# Side-chain substitutions in an antibody Fv directed at FlhD

A glutamate stands midway along the N-terminal helix of the flagellar transcriptional regulator FlhD, where a run of acidic side chains gives way to leucines. This helix belongs to the target considered here, and the binder is an antibody Fv.

Target sequence: MSATSEMLAEINEVNLSYLLLAQRLLREDKAMGMFRMGISEELADVLANLTLAQTVKLAASNQMLCRFRFDDHALLSSLADKGRSSAVSHAHSAILMAGQPVESLR

Starting Fv: VH: QVQLVQSGAEVKKPGSSVKVSCKASGYTFTISAMNWVRQAPGQGLEWIGQINPYNGKTNYNAKFQGRVTITVDKSTTTAYMELSSLRSEDTAVYFCAGQRLFIPPGFFYYWGQGTTVTVSS VL: DIQMTQSPSSLSASVGDRVTITCKASQDIDPYLAWYQQKPGKAPKFLIYYIIVLAWGVPDRFSGSGSGTDFTLTISSLQPEDFATYFCQQAYSYPLTFGQGTKLEIK

The two are predicted to dock like this:
Amino acid sequence: MSATSEMLAEINEVNLSYLLLAQRLLREDKAMGMFRMGISEELADVLANLTLAQTVKLAASNQMLCRFRFDDHALLSSLADKGRSSAVSHAHSAILMAGQPVESLR
Amino acid sequence: QVQLVQSGAEVKKPGSSVKVSCKASGYTFTISAMNWVRQAPGQGLEWIGQINPYNGKTNYNAKFQGRVTITVDKSTTTAYMELSSLRSEDTAVYFCAGQRLFIPPGFFYYWGQGTTVTVSS
Amino acid sequence: DIQMTQSPSSLSASVGDRVTITCKASQDIDPYLAWYQQKPGKAPKFLIYYIIVLAWGVPDRFSGSGSGTDFTLTISSLQPEDFATYFCQQAYSYPLTFGQGTKLEIK
């Protein structure tokens, strides 16, 4: 397997994690899930009702399903400013990764 | 590429201790739990415990009743499993096992090559 | 503790056969079920997780199915490299537990 093929597999894995998280958020509290995911009610209804098999099929893509939510280049540039930081720059670096070491299985 | 490389085979006497190392490379060591699993000759797989390499928190299978200590050295990206008060039934191959980012917790994607520990008089 | 029971303990098959291996959990663990392949003298190899998701690089002749407490690993057309021992494993709760294994031998 090439390094490119492995990176495509990683994209599929990220997509699956993204969709499963979206489903959990939407099933628990639809309005809050829509807010946190930045998605329409129409899309939320579709995602929340996918079976595991359907979710896995949707996740199998060579492209990221999630998109960068921020389209403001000035804001993104301020996040990259290492020499002088603002409260905004520090707040945006708090975007959390999945994958914290296991404290609970679920 | 991700690799888990374990220390070499050990022959031990009953009542002694063994400490097996597992050197991790090719990923960010602190992002996922490191697990230890053993396999006695001709037997299945038995989970021993895990450690969160970020904060050092451990979770052990109660069957090892305080005989096991799992630790990490973040500077060398190495995990250790120490088993004390060894008995003949502790003879097994000991594996370290790790997670892949975005594969759910509790699934063992990466495996070390195994370390054979033989307990005999 | 959640007990994982596999059937059969061993089976013999020929290249090209369709093979099924079952795994039963002592309680509902859906969807926290994985399958591993292990060859003699080697570490286990991760095959399937979440019951149905193939790990990267696993051939599509392998598939998983099942729900609740009952799960199945299927190899649609057995290849020479598939002769190994297969384990199921639950990731629902601690302690993490494995089935006793199913040894797949050449007939």

All structures are computed, and every verdict on binding derives from those models rather than from measurement. Residues are numbered sequentially along each chain, not by an antibody convention. Each mutant is built on, and compared with, the best design so far, called the incumbent. The first incumbent is the starting Fv, which has no reliable modelled placement on FlhD.

## Heavy-chain F102D

The predicted effect of heavy-chain F102D on binding is detrimental. The substitution replaces an aromatic ring in CDR-H3 with a short, negatively charged side chain. Neither design docks convincingly, so contacts cannot explain the difference, and F102 stays.

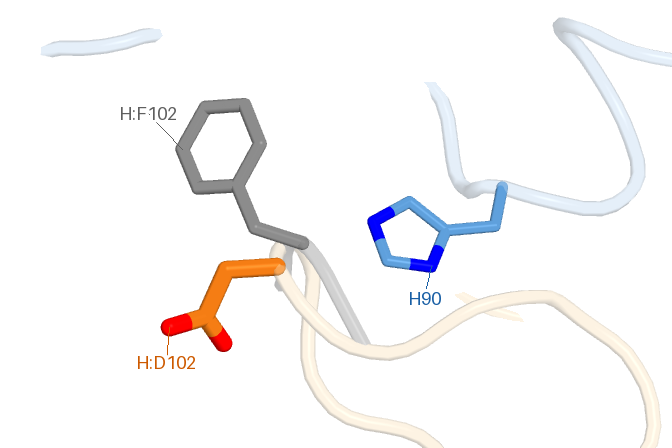
Heavy-chain F102D near target H90, with the old binder laid onto the new pose; in the close-ups the old side chain is gray, the new one orange and target residues blue. In every panel, a dashed line is a polar contact in that particular model; the description keeps to bonds found in a majority of the models.

## Heavy-chain L101R

Heavy-chain L101R leaves the modelled hold on FlhD tighter than that of the starting Fv. This CDR-H3 arginine makes no consistent contact with the target, so no particular interaction accounts for the gain. Its positive charge may suit the acidic helix at a distance. The mutant becomes the incumbent.

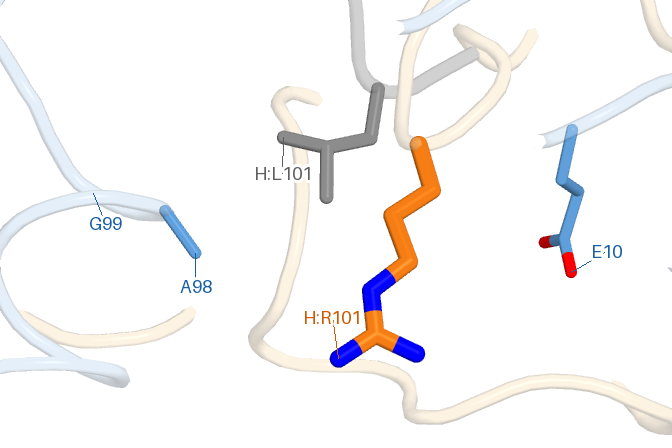
Heavy-chain L101R, shown with target E10, A98 and G99.

## Light-chain Y49S

Light-chain Y49S is likely to be detrimental to binding. The framework tyrosine only grazes target E13 and L16, yet with serine the Fv no longer settles into a reliable pose. The ring may support the neighbouring loops more than it engages FlhD, and it is retained.

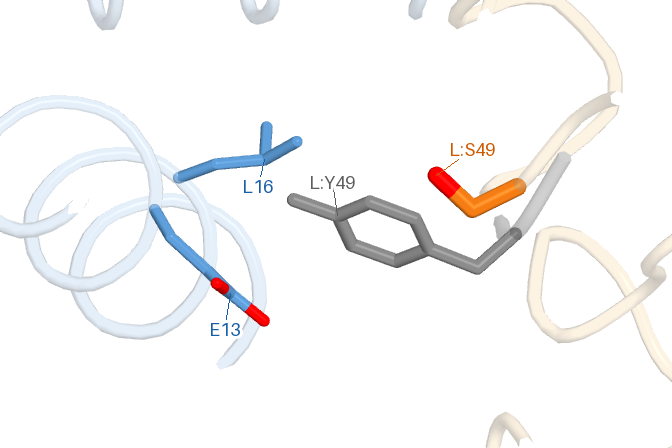
Light-chain Y49S, shown with target E13 and L16.

## Light-chain P31I

The computed effect of light-chain P31I on binding is favorable. Proline at this CDR-L1 position scarcely reaches target L52, whereas isoleucine packs against both L20 and L52. A branched hydrocarbon side chain is a natural partner for two leucines, which plausibly explains the gain. Heavy-chain F102 also comes to rest against target E13. The substitution is carried forward.

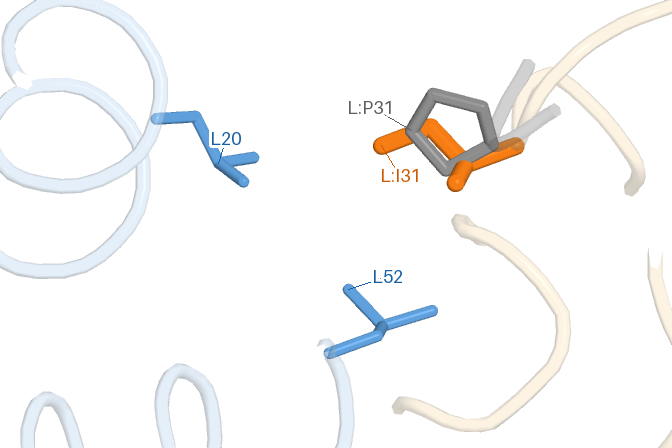
Light-chain P31I, shown with target L20 and L52.

## Heavy-chain F29S and P105A

Together, heavy-chain F29S and P105A tighten the predicted hold on the target. Neither position, in CDR-H1 and CDR-H3 respectively, touches FlhD consistently before or after. Instead the pose shifts: heavy-chain Y27 now packs against target E6 and E10 and hydrogen-bonds to E10, while heavy-chain F102 loses its packing on target E13.

Removing a bulky ring and a rigid proline may let the loops settle differently, although the contribution of each cannot be separated. Both substitutions enter the incumbent.

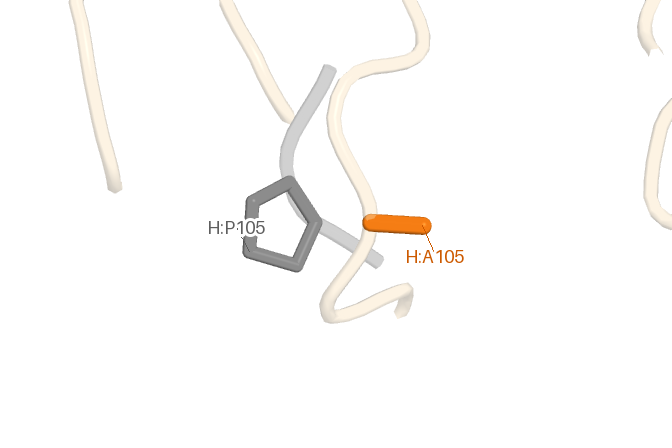
Heavy-chain P105A, with no target residue close enough to be drawn.

## Heavy-chain R100K and R101Y

The pairing of heavy-chain R100K and R101Y in CDR-H3 is expected to be detrimental to binding. In the incumbent, R100 forms salt bridges with target E6 and E13 and packs on E13, while R101 now bridges to target E10. Lysine at 100 packs and pairs with E10 and E13 instead, and tyrosine at 101 finds no lasting partner.

Light-chain W56 gains packing on target E6 and A9, but heavy-chain Y27 loses its contacts with E6 and E10. Having one less positive charge opposite three glutamates may contribute, though neither substitution can be blamed alone. Both are discarded.

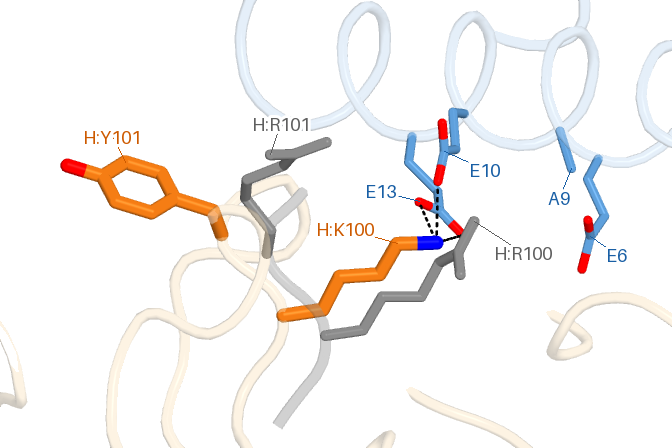
Heavy-chain R100K and R101Y, shown with target E6, A9, E10 and E13.

## Heavy-chain F102R

The predicted effect of heavy-chain F102R on binding is strongly detrimental. The phenylalanine packs against target E10 and V14, and its backbone hydrogen-bonds to target S17. Arginine preserves all of this and adds salt bridges to E10 and E13, but heavy-chain Y27 loses its packing and hydrogen bond to the helix. A third consecutive arginine may compete for glutamates that already have partners, so additional salt bridges need not mean a better interface. F102 is kept.

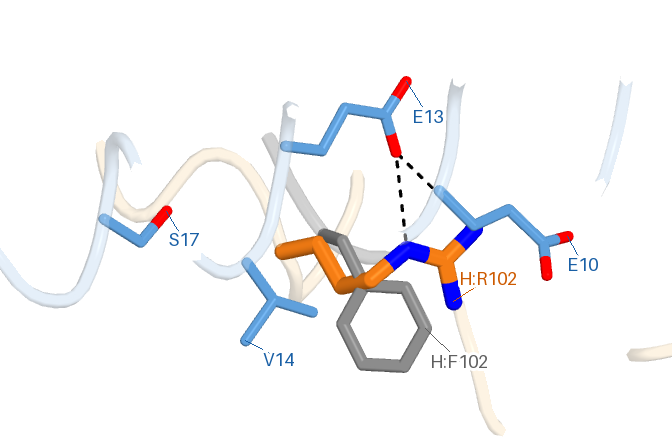
Heavy-chain F102R, shown with target E10, E13, V14 and S17.

## Heavy-chain Y109H and light-chain Y49F

Heavy-chain Y109H combined with light-chain Y49F leaves the modelled hold about as it was. Y109, in CDR-H3, only brushes target M1, and histidine makes no regular contact. At light-chain 49, a glancing contact with target E13 gives way to one with L16. Set beside the serine mutant, this suggests that the ring at 49 matters more than its hydroxyl, although the paired substitutions could mask each other. The incumbent is unchanged.

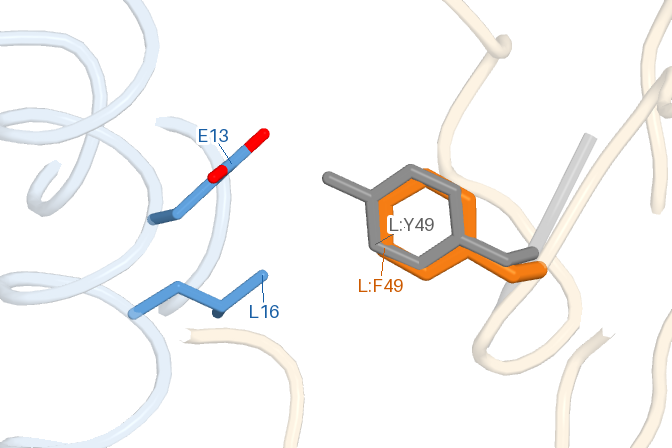
Light-chain Y49F, shown with target E13 and L16.

## Heavy-chain I103Y

Heavy-chain I103Y is likely to be highly detrimental to binding. Both side chains pack against target E13 from CDR-H3, so the local contact does not distinguish them. The visible loss is again at heavy-chain Y27, which disengages from target E6 and E10. The larger ring may alter how the heavy chain seats on the helix, and isoleucine remains.

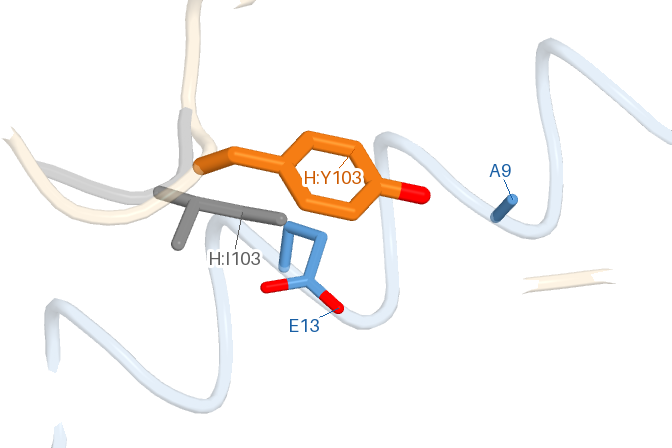
Heavy-chain I103Y, shown with target A9 and E13.

## Light-chain Y50S

The computed effect of light-chain Y50S on binding is severely detrimental. This CDR-L2 tyrosine lies against target L16 and L20, whereas serine makes only marginal contact with target L52. Heavy-chain P104 also loses its packing on target S17, although heavy-chain F102 gains some on E13. A small polar side chain presumably cannot cover the leucines as the ring does. The mutant is set aside.

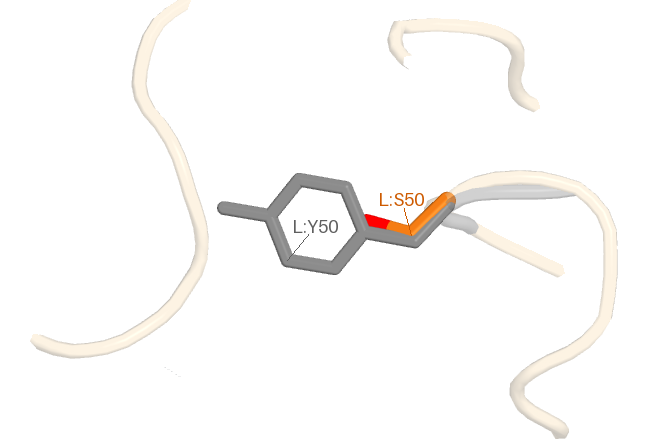
Light-chain Y50S, with the old binder laid onto the new pose and no target residue close enough to be drawn.

## Light-chain Y50R

Light-chain Y50R leaves the predicted hold much looser than the incumbent's. Arginine still packs on target L16 and L20, and it adds a salt bridge to E13 and a hydrogen bond to S17. The pose shifts, however. Heavy-chain R100 gains a bridge to target E10, and light-chain Y49 packs and hydrogen-bonds with target E13, while heavy-chain Y27 loses its contacts with E6 and E10.

Taken with the serine result, this suggests that the leucines favor a broad, uncharged ring, and that reach alone is insufficient. Y50 stays.

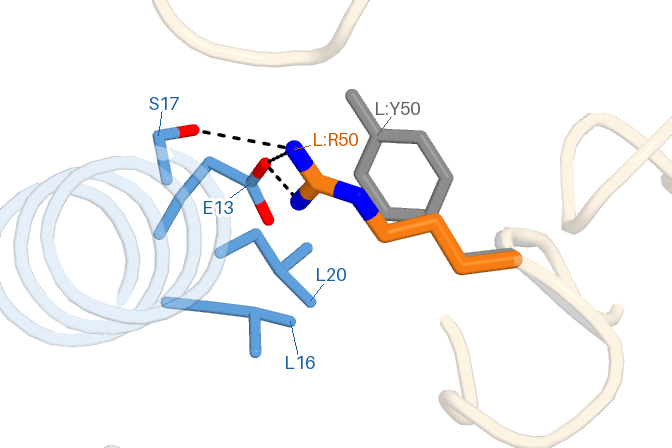
Light-chain Y50R, shown with target E13, L16, S17 and L20, with the old binder laid onto the new pose.

## Heavy-chain F102H and light-chain I52M

Heavy-chain F102H together with light-chain I52M is expected to weaken binding. Histidine reproduces the phenylalanine's packing on target E10 and V14 and its backbone hydrogen bond to S17. In CDR-L2, isoleucine packs against target L52, A53 and V56, but methionine misses V56. Either that loss or the more polar ring beside V14 could be responsible, and neither substitution is adopted.

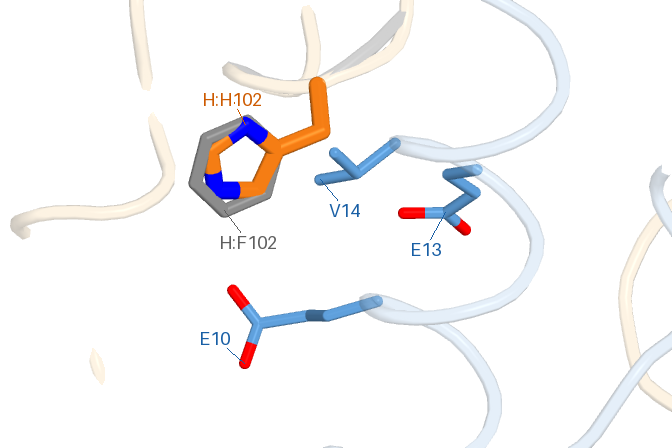
Heavy-chain F102H, shown with target E10, E13 and V14.

## Heavy-chain R101K

The predicted effect of heavy-chain R101K on binding is essentially neutral. The arginine's salt bridge to target E10 disappears, and lysine forms no stable contact in its place. Since arginine also improved on leucine without a fixed partner, positive charge at this position probably matters more than the particular bridge. The incumbent keeps R101.

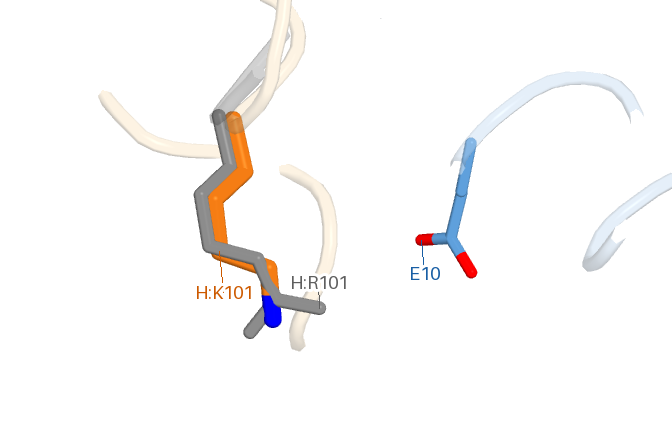
Heavy-chain R101K, shown with target E10.

## Light-chain I31P

Light-chain I31P loosens the modelled hold on FlhD. Restoring the original proline reduces the packing on target L20 and L52 to a faint touch on L52. The advantage of isoleucine therefore persists after the heavy-chain loops have changed, and it is retained.

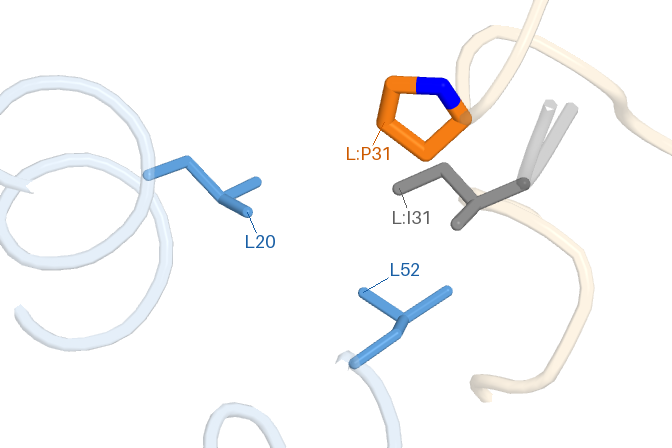
Light-chain I31P, shown with target L20 and L52.

## Light-chain I31S

Light-chain I31S is likely to be very detrimental to binding. Like proline, serine gives up the packing on target L20 and hardly meets L52, and here the pose shifts as well. The order of isoleucine, proline and serine is consistent with a need for nonpolar bulk against the two leucines. I31 stays.

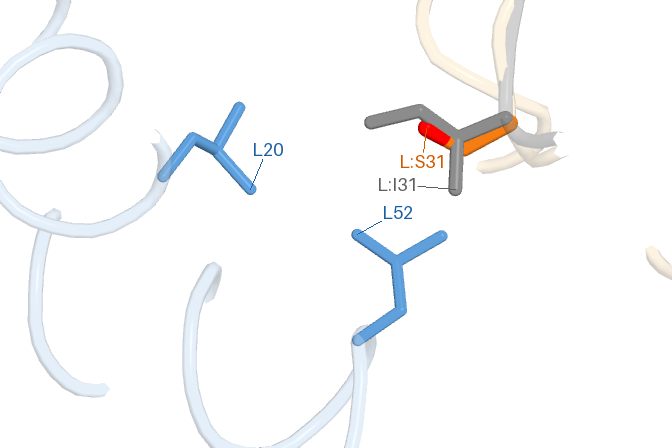
Light-chain I31S, shown with target L20 and L52.

## The resulting design

The best design overall carries heavy-chain F29S, L101R and P105A with light-chain P31I. It is predicted to bind far better than the starting Fv, and its interface is modelled with confidence.

Final Fv: VH: QVQLVQSGAEVKKPGSSVKVSCKASGYTSTISAMNWVRQAPGQGLEWIGQINPYNGKTNYNAKFQGRVTITVDKSTTTAYMELSSLRSEDTAVYFCAGQRRFIPAGFFYYWGQGTTVTVSS VL: DIQMTQSPSSLSASVGDRVTITCKASQDIDIYLAWYQQKPGKAPKFLIYYIIVLAWGVPDRFSGSGSGTDFTLTISSLQPEDFATYFCQQAYSYPLTFGQGTKLEIK

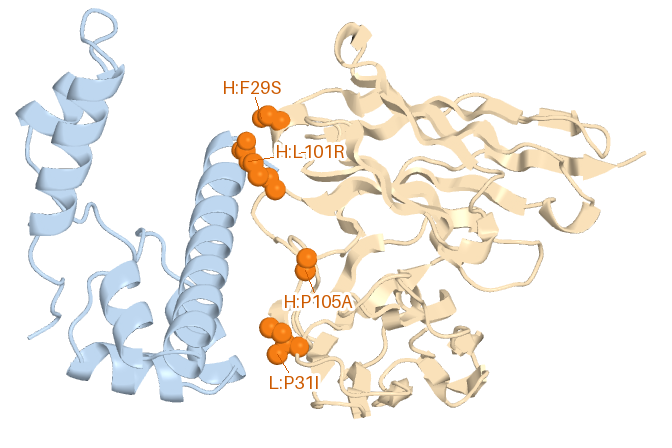
The whole final complex, with FlhD in pale blue, the Fv in pale orange and the side chains that differ from the start as orange spheres.

## What FlhD asks of a binder

The predictions favor a binder that meets two kinds of surface. Against target E6, E10 and E13, they favor arginine at heavy-chain 100, a positive side chain at 101, and Y27 packed and hydrogen-bonded to the helix. The evidence for R100 rests on its contacts and one double mutant. Heavy-chain F102, I103 and P104 continue along target E10, E13, V14 and S17, with phenylalanine preferred at 102 and a compact aliphatic side chain at 103.

Against target L16, L20, L52, A53 and V56, the models favor hydrophobic cover from the light chain, especially isoleucine at 31 and tyrosine at 50, with a ring at the adjacent 49. Light-chain I51, I52 and V53 extend this packing, and light-chain W56 rests on target M1, although none of these four is tested alone.

The predictions disfavor serine at light-chain 31, 49 or 50, either charge at heavy-chain 102, tyrosine at heavy-chain 103 and arginine at light-chain 50. New salt bridges deserve particular caution, because every mutant that detaches heavy-chain Y27 from the helix is predicted to bind less well, whatever contacts it gains.